Researcher: The surface this nanobody covers combines loops, an exposed stretch of sheet and neighbouring helices, with many aromatic and acidic side chains. It belongs to an Activator of Hsp90 ATPase homologue 1/2-like C-terminal domain-containing protein.

The target sequence is: MRSVRGATVGDGTADREIVITRVISAPQELVFKAFTEVRHLSRWWGPDGFTTTTRAFEFRVGGEWNFVMHGPDGTDYQEWISWTEIAPPERIALLHGESRGDPNAFESVLTFESDGAAATRIEMHTLFPTKELRDEAIEKYHAIEGGQQTLSNLAAYVAEIVRKEVEG

The starting nanobody is: EVQLVESGGGLVQPGGSLTLSCAASGFTLSSYYNAWYRQAPGKKRELVAGINPNGGTKYMDSVKGRFTISRDNAKNSVYLQMNSLRAEDTAVYYCATFAGRPFFGSGVWGQGTLVTVSS

A model of the two together, with the target as the first chain:
């Protein structure tokens, strides 16, 4: 049967999932650290053309990130993230919606796997409440492209940090 | 899949005109906010003009009256008519389309077309 304490992932859920993977040229701990503070998140979070303004941030299990995403057309999007698991340096799980209690909120699990001392394989595994919401995200909102751009921005940000440390 | 391809860039003298084109494939342009951006060497990418699904437009101040954004839904294309070109208009011009948020937001960007305004 299914777990009482959380979403059951992989239980016939393939049609509700988006999985995006990237190898990032930075150590696992640094890639993980980029999620742990708003000063990092505000530098890389989101696809090209979007920016964020944070209203509240606590990086702990049960903590939240309340923020606004500013779209290129000037539209503001209310965003809410709740951190549901934090296992440094290898795993973060979260619930993401517009507000607490959003019935359309989705789950993401990020895993950080060392790929040698100087590289990390990150996987972002997202599970939507329904197939229809996942399909809409892909087809109408181009979520695969958006997620790939976001991980590209993370890769660029952590590479900048590595370069400064090597040159310093 | 989803793609934007710009064309129409080139070398032009000050005071001249160019029309940039951006063709979309894999999605319907008119359902989204479409925009032209430009980036000159050493500068940040900046919004030049935008057009929303209902046809409303906006322009950066320095191009108002000289540039016109338009969309042809039958050709699934967006255009930038550039008149009275100046040296400061020299840049790589990018077409972009934005879907708003599902969770990270999304944008589709072209590879860019170079416009050089020089005598």
């Amino acid at each position: 049967m299914r777990s009482v304490r959380g979403a059951t992932v992989g239980d016939g859920t393939a049609d509700r999932e988006i999985v995006i993977t990237r190898v990032i040229s930075a150590p696992q701990e640094l890639v993980f650290k980029a999620f742990t503070e708003v000063r990092h998140l505000s530098r890389w979070w989101g696809p090209d053309g979007f920016t964020t303004t944070t209203r509240a941030f606590e990086f702990r299990v049960g903590g939240e990130w309340n923020f606004v995403m500013h779209g290129p057309d000037g539209t503001d999007y209310q965003e809410w993230i709740s951190w549901t698991e934090i296992a440094p340096p290898e795993r973060i799980a979260l619930l993401h919606g517009e507000s607490r209690g959003d019935p359309n909120a989705f789950e993401s699990v990020l895993t950080f796997e060392s790929d040698g001392a100087a590289a990390t394989r990150i996987e972002m595994h997202t599970l939507f409440p329904t197939k229809e919401l996942r399909d809409e995200a892909i087809e109408k909102y181009h979520a695969i492209e958006g997620g790939q751009q976001t991980l590209s921005n993370l890769a660029a940000y952590v590479a900048e940090i590595v370069r400064k440390e090597v040159e310093g | 899949e989803v793609q934007l391809v710009e064309s129409g860039g080139g070398l032009v003298q000050p005071g001249g005109s160019l029309t940039l084109s951006c063709a979309a494939s894999g999605f319907t342009l008119s359902s989204y906010y479409n925009a032209w951006y430009r980036q000159a060497p050493g500068k940040k990418r900046e919004l030049v003009a935008g057009i929303n699904p209902n046809g409303g437009t906006k322009y950066m101040d320095s191009v108002k009256g000289r540039f016109t954004i338009s969309r042809d839904n039958a050709k699934n294309s967006v255009y930038l008519q550039m008149n009275s070109l100046r040296a400061e208009d020299t840049a790589v011009y990018y077409c972009a389309t934005f879907a708003g948020r599902p969770f990270f937001g999304s944008g589709v960007w072209g590879q860019g077309t170079l416009v050089t305004v020089s005598s």

Modeller: Every structure and binding effect here comes from computational prediction, not measurement. Numbering runs sequentially along each chain, without an antibody scheme. Each trial edits the template, meaning the best binder so far.

Researcher: What does G100A/F104V in CDR3 do?

Modeller: It ranks lower. In the template, binder G100 grazes target Y77, and F104 rests against target M124. The variant has no reliable pose, so neither edit can be singled out.

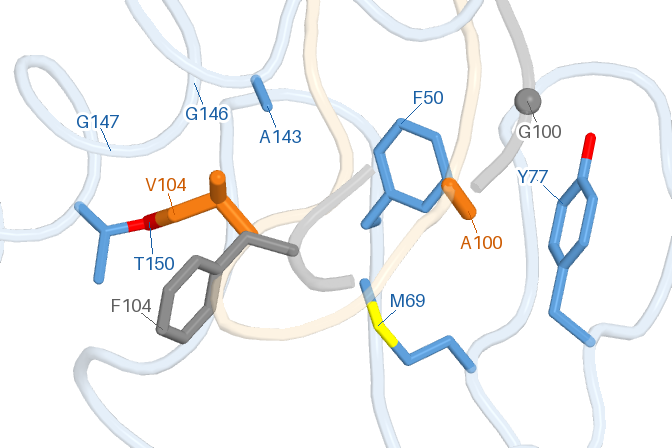
G100A/F104V, with old side chains gray, new ones orange and target residues, including F50, M69 and Y77, blue. These views use one predicted model apiece and draw its polar contacts as dashes; the description keeps to bonds found in a majority of the models.

Researcher: And P102E/F104Y/G107P?

Modeller: Predicted affinity is lower. Binder P102 has no steady partner, F104 meets target M124, and the G107 backbone hydrogen-bonds to target Q149. Proline might disturb that backbone, but the new contacts are too uncertain to tell.

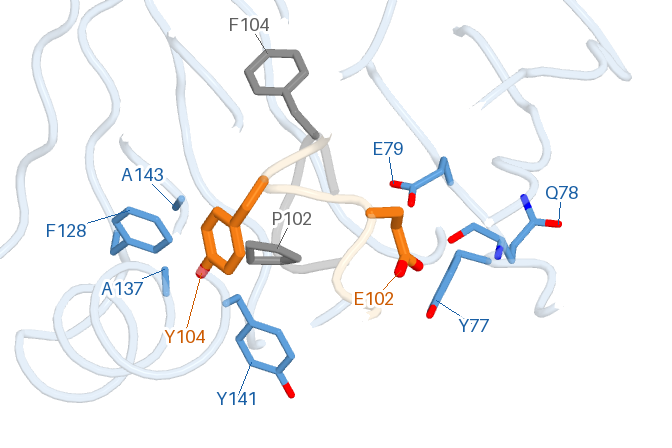
P102E/F104Y overlaid on the template's pose, near target Y77, E79 and Y141.

Researcher: How does R101S/F104M/S106R fare?

Modeller: It comes out behind in the prediction. Binder R101 forms salt bridges with target E79 and E98, which serine cannot, while F104 and S106 touch target M124 and H142. With no dependable new pose, the cause stays open.

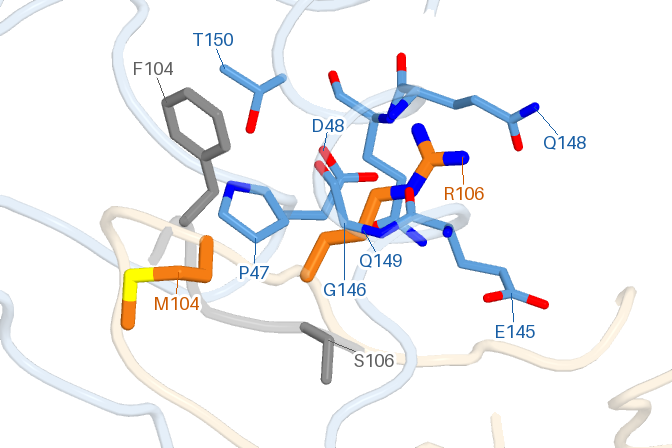
F104M/S106R overlaid on the template's pose, near target P47, E145 and Q149.

Researcher: What about Y33F/G107S, in CDR1 and CDR3?

Modeller: It ranks higher and becomes the template. Binder F33 keeps tyrosine's packing against target P72 and D73, so the hydroxyl seems dispensable. S107 hydrogen-bonds to the target D48 backbone, where glycine's partner is target Q149. Binder K58 gains a bond to the target P72 backbone, although R101 loses its bridge to target E98. The credit belongs to the pair.

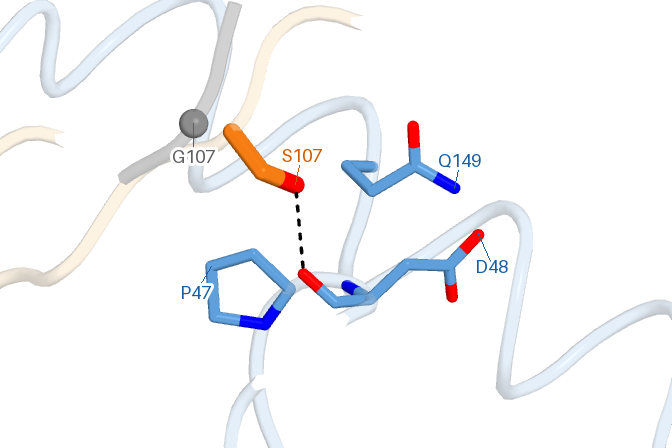
G107S beside target P47, D48 and Q149.

Researcher: What happens with G100L alone?

Modeller: It is expected to be a weaker binder. Glycine only brushes target Y77 and Y141, whereas leucine packs against target F50 and Y77. The added contact doesn't explain the loss; perhaps leucine suits the loop's shape less well.

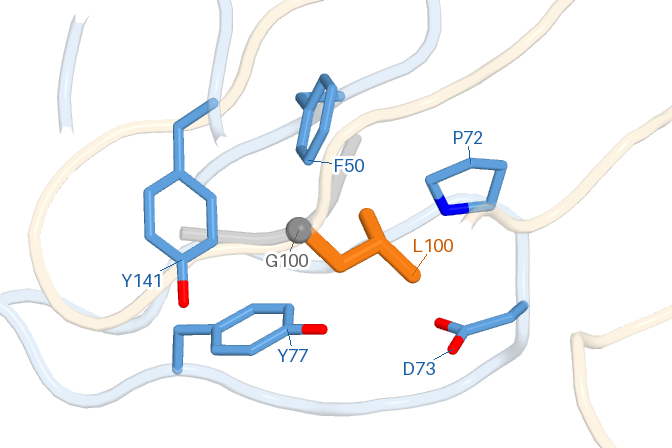
G100L among target F50, Y77 and Y141.

Researcher: And F27K/F98H?

Modeller: That ranks far lower. In the template, F27 of CDR1 lies against target H142, and F98 of CDR3 covers target G49, F50 and P72. The variant cannot be placed confidently, though making both rings' positions more polar plausibly costs hydrophobic packing.

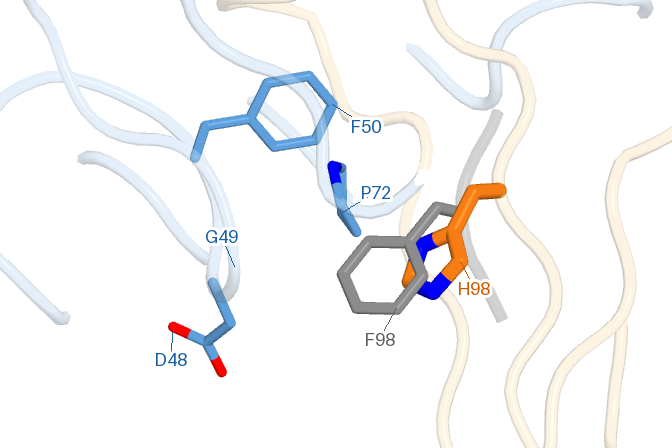
F98H beside target G49, F50 and P72.

Researcher: What does F33T do?

Modeller: Predicted affinity drops. Threonine hydrogen-bonds to target D73 but gives up the ring's contact with target P72. The pose shifts: binder Y37 reaches target G49, while binder F27 and Y32 leave target H142. A ring here probably helps seat the whole of CDR1.

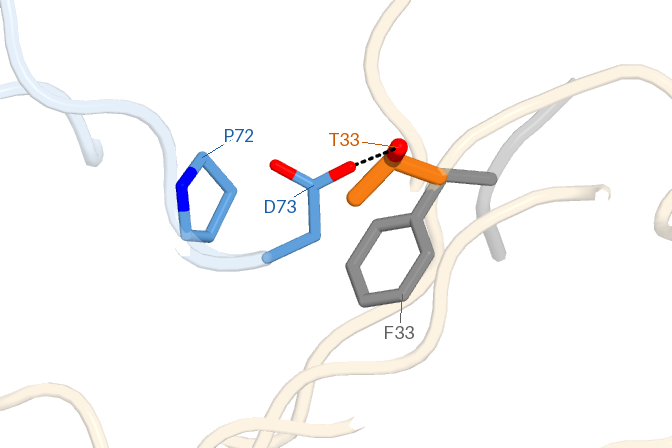
F33T beside target P72 and D73.

Researcher: How about G100Y/R101W?

Modeller: It ranks about level, and the template stays. Unlike glycine, Y100 packs against target F50, M69 and Y77 and hydrogen-bonds to target E79. W101 keeps arginine's contact with target Y141 and adds target F128, L133 and A137. But the pose moves and CDR1 again loses target H142, possibly cancelling the gains.

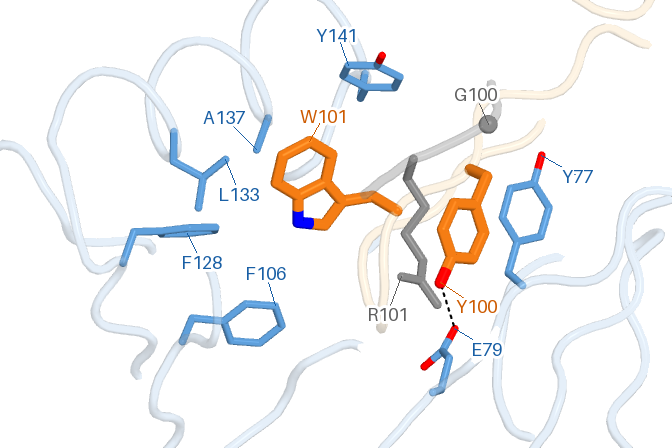
G100Y/R101W among target Y77, E79, F128 and Y141.

Researcher: What comes of F27H/F33N/G100E?

Modeller: It falls far behind in the prediction, with no trustworthy pose. It replaces the phenylalanines lying on target H142, P72 and D73, and puts a charge where glycine skims target Y77 and Y141. Any of these could contribute.

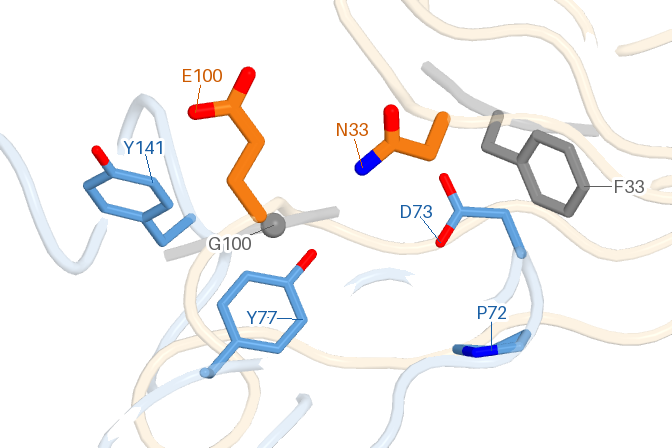
F33N/G100E near target P72, D73, Y77 and Y141.

Researcher: And the single edit S106D?

Modeller: Predicted affinity is far lower. Binder S106 hydrogen-bonds to the backbone of target Y141 and touches target H142. No reliable pose emerges for aspartate. It cannot donate a hydrogen bond as serine's hydroxyl can, and nearby target E145 may repel it.

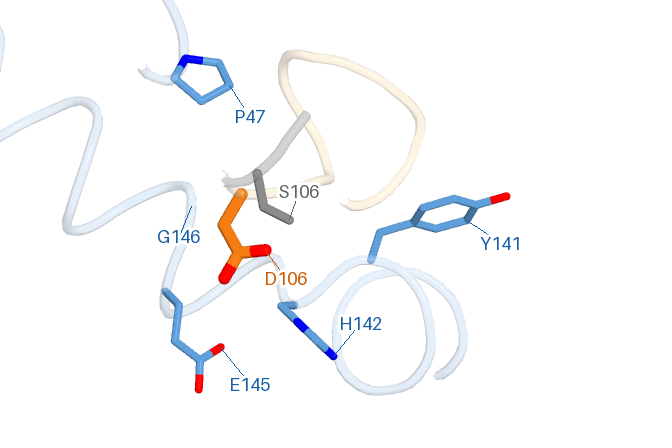
S106D near target Y141, H142 and E145.

Researcher: Where does K58V/P102R/F103W land?

Modeller: It ranks lower. Valine loses the bond from CDR2 to target P72. Binder P102 grazes target E98, and R102 likewise makes only glancing contacts. W103 retains target F106 but trades target G97 and N104 for W44, W45, M124 and T150. The pose shifts, taking binder F27 and S106 off target H142, which may explain the decline.

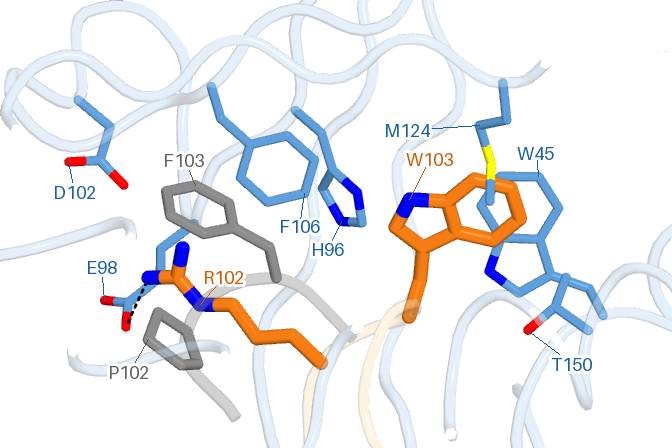
P102R/F103W, with the old binder overlaid on the new pose, near target W45, E98 and F106.

Researcher: What about P102R by itself?

Modeller: It comes out ahead in the prediction and is carried forward. Where proline hardly reaches the target, arginine forms a salt bridge with target E136 and leans on target Y141. A long, positive side chain appears to suit this acidic neighbourhood. The previous trial's loss therefore probably involves K58V, F103W or their combination with arginine.

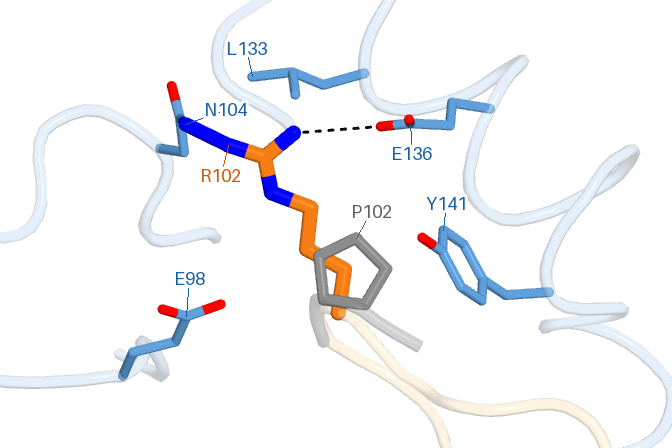
P102R near target E98, E136 and Y141.

Researcher: How does R102Y/S107P do?

Modeller: It is expected to be a far weaker binder. Tyrosine cannot keep the salt bridge to target E136, and proline lacks the hydrogen-bond donors of S107, which bonds to target D48. These are likely costs, but the variant's pose is unresolved.

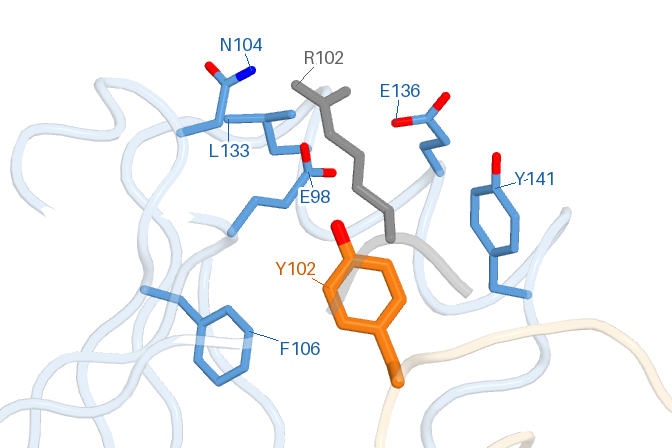
R102Y overlaid on the template's pose, near target E98, E136 and Y141.

Researcher: And F33Y/G100L?

Modeller: This pair ranks far lower. Y33 meets target P72 and D73 just as phenylalanine does. L100 replaces glycine's light touch with packing against target F50, P72, D73 and Y77, while binder F103 loses target F128. Leucine is also unfavorable alone, but the contacts don't account for a drop this large.

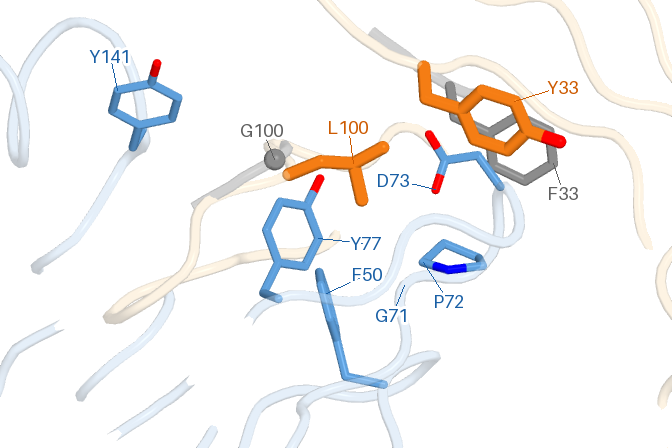
F33Y/G100L among target F50, P72, D73 and Y77.

Researcher: What does F27S/F104I/G105L give?

Modeller: Predicted affinity is far higher, making this the template. S27 replaces ring packing on target H142 with a hydrogen bond. I104 touches target A137, instead of phenylalanine's target partners F106, M124, T126 and A143. Where G105 only skims target P47 and G146, L105 settles against target P47, F50, M69 and Y77. Binder V2 also gains a backbone bond to target E145. Covering that hydrophobic patch with leucine is a plausible contributor, but the edits aren't tested separately.

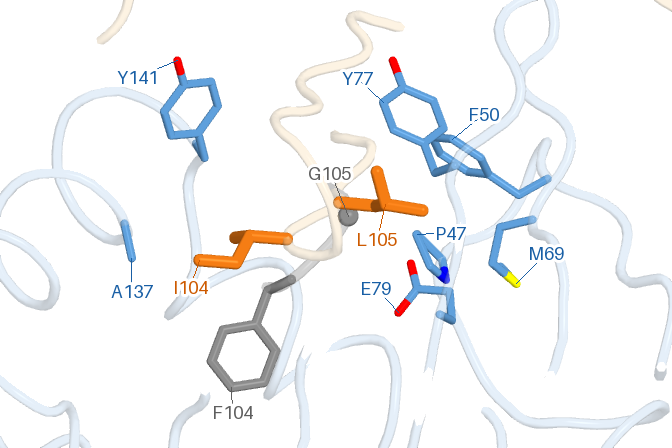
F104I/G105L among target P47, F50, M69, Y77 and A137.

Researcher: What about F103G?

Modeller: The ranking is essentially unchanged, so the template keeps F103. Its ring contacts target H96, G97, E98, N104 and F106, whereas glycine makes only faint contact. Binder I104 picks up target F106 and F128, which may compensate.

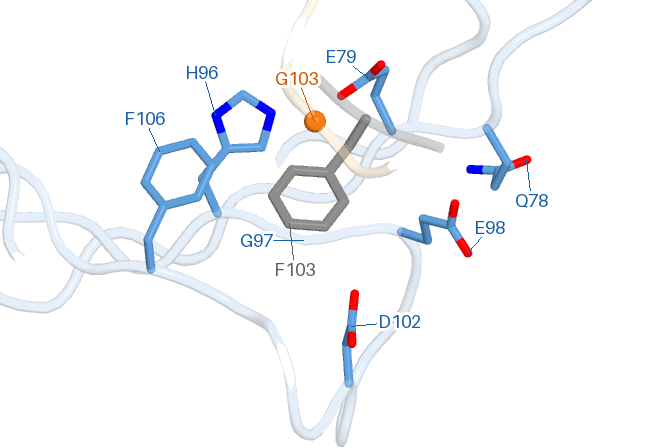
F103G near target H96, G97, E98 and F106.

Researcher: Which design is best overall?

Modeller: The one carrying F27S/Y33F/P102R/F104I/G105L/G107S. It ranks far higher than the start, and its interface is confidently predicted.

Its sequence is: EVQLVESGGGLVQPGGSLTLSCAASGSTLSSYFNAWYRQAPGKKRELVAGINPNGGTKYMDSVKGRFTISRDNAKNSVYLQMNSLRAEDTAVYYCATFAGRRFILSSVWGQGTLVTVSS

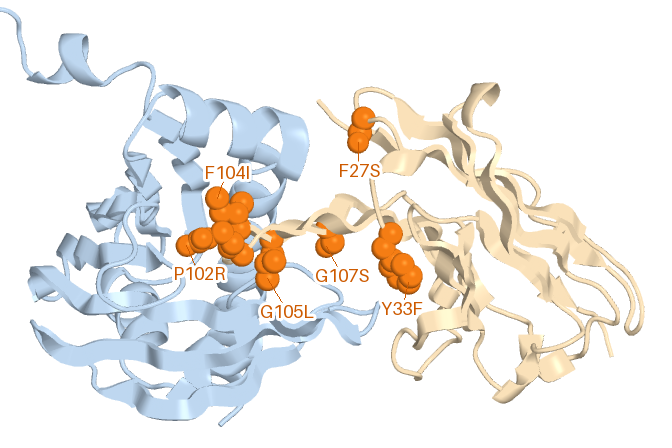
The whole final complex, with the target pale blue, the binder pale orange and side chains that differ from the start as orange spheres.

Researcher: So what does this target want from a binder?

Modeller: The predictions favor hydrophobic cover over target P47, F50, M69, P72 and Y77, supplied by rings at binder positions 33 and 98 and leucine at 105. They favor arginine at binder 102, whose salt bridges in the best design go to target E98 and D102 rather than E136. Small hydrogen-bonding side chains suit binder 106, against target Y141, and 107, against target D48 and Q149. Binder S27 and Y32 hold the region of target K140 and H142, and binder K58 bonds to target P72. The ring at binder 103 appears dispensable in this design.

The predictions argue against aspartate at binder 106, small polar residues at 33 and leucine at 100, where no replacement tried improves on glycine. Proline at 107 is also suspect, though seen only alongside other edits. Extra contacts alone are no guide: here they bring no predicted gain when the binder shifts away from target H142.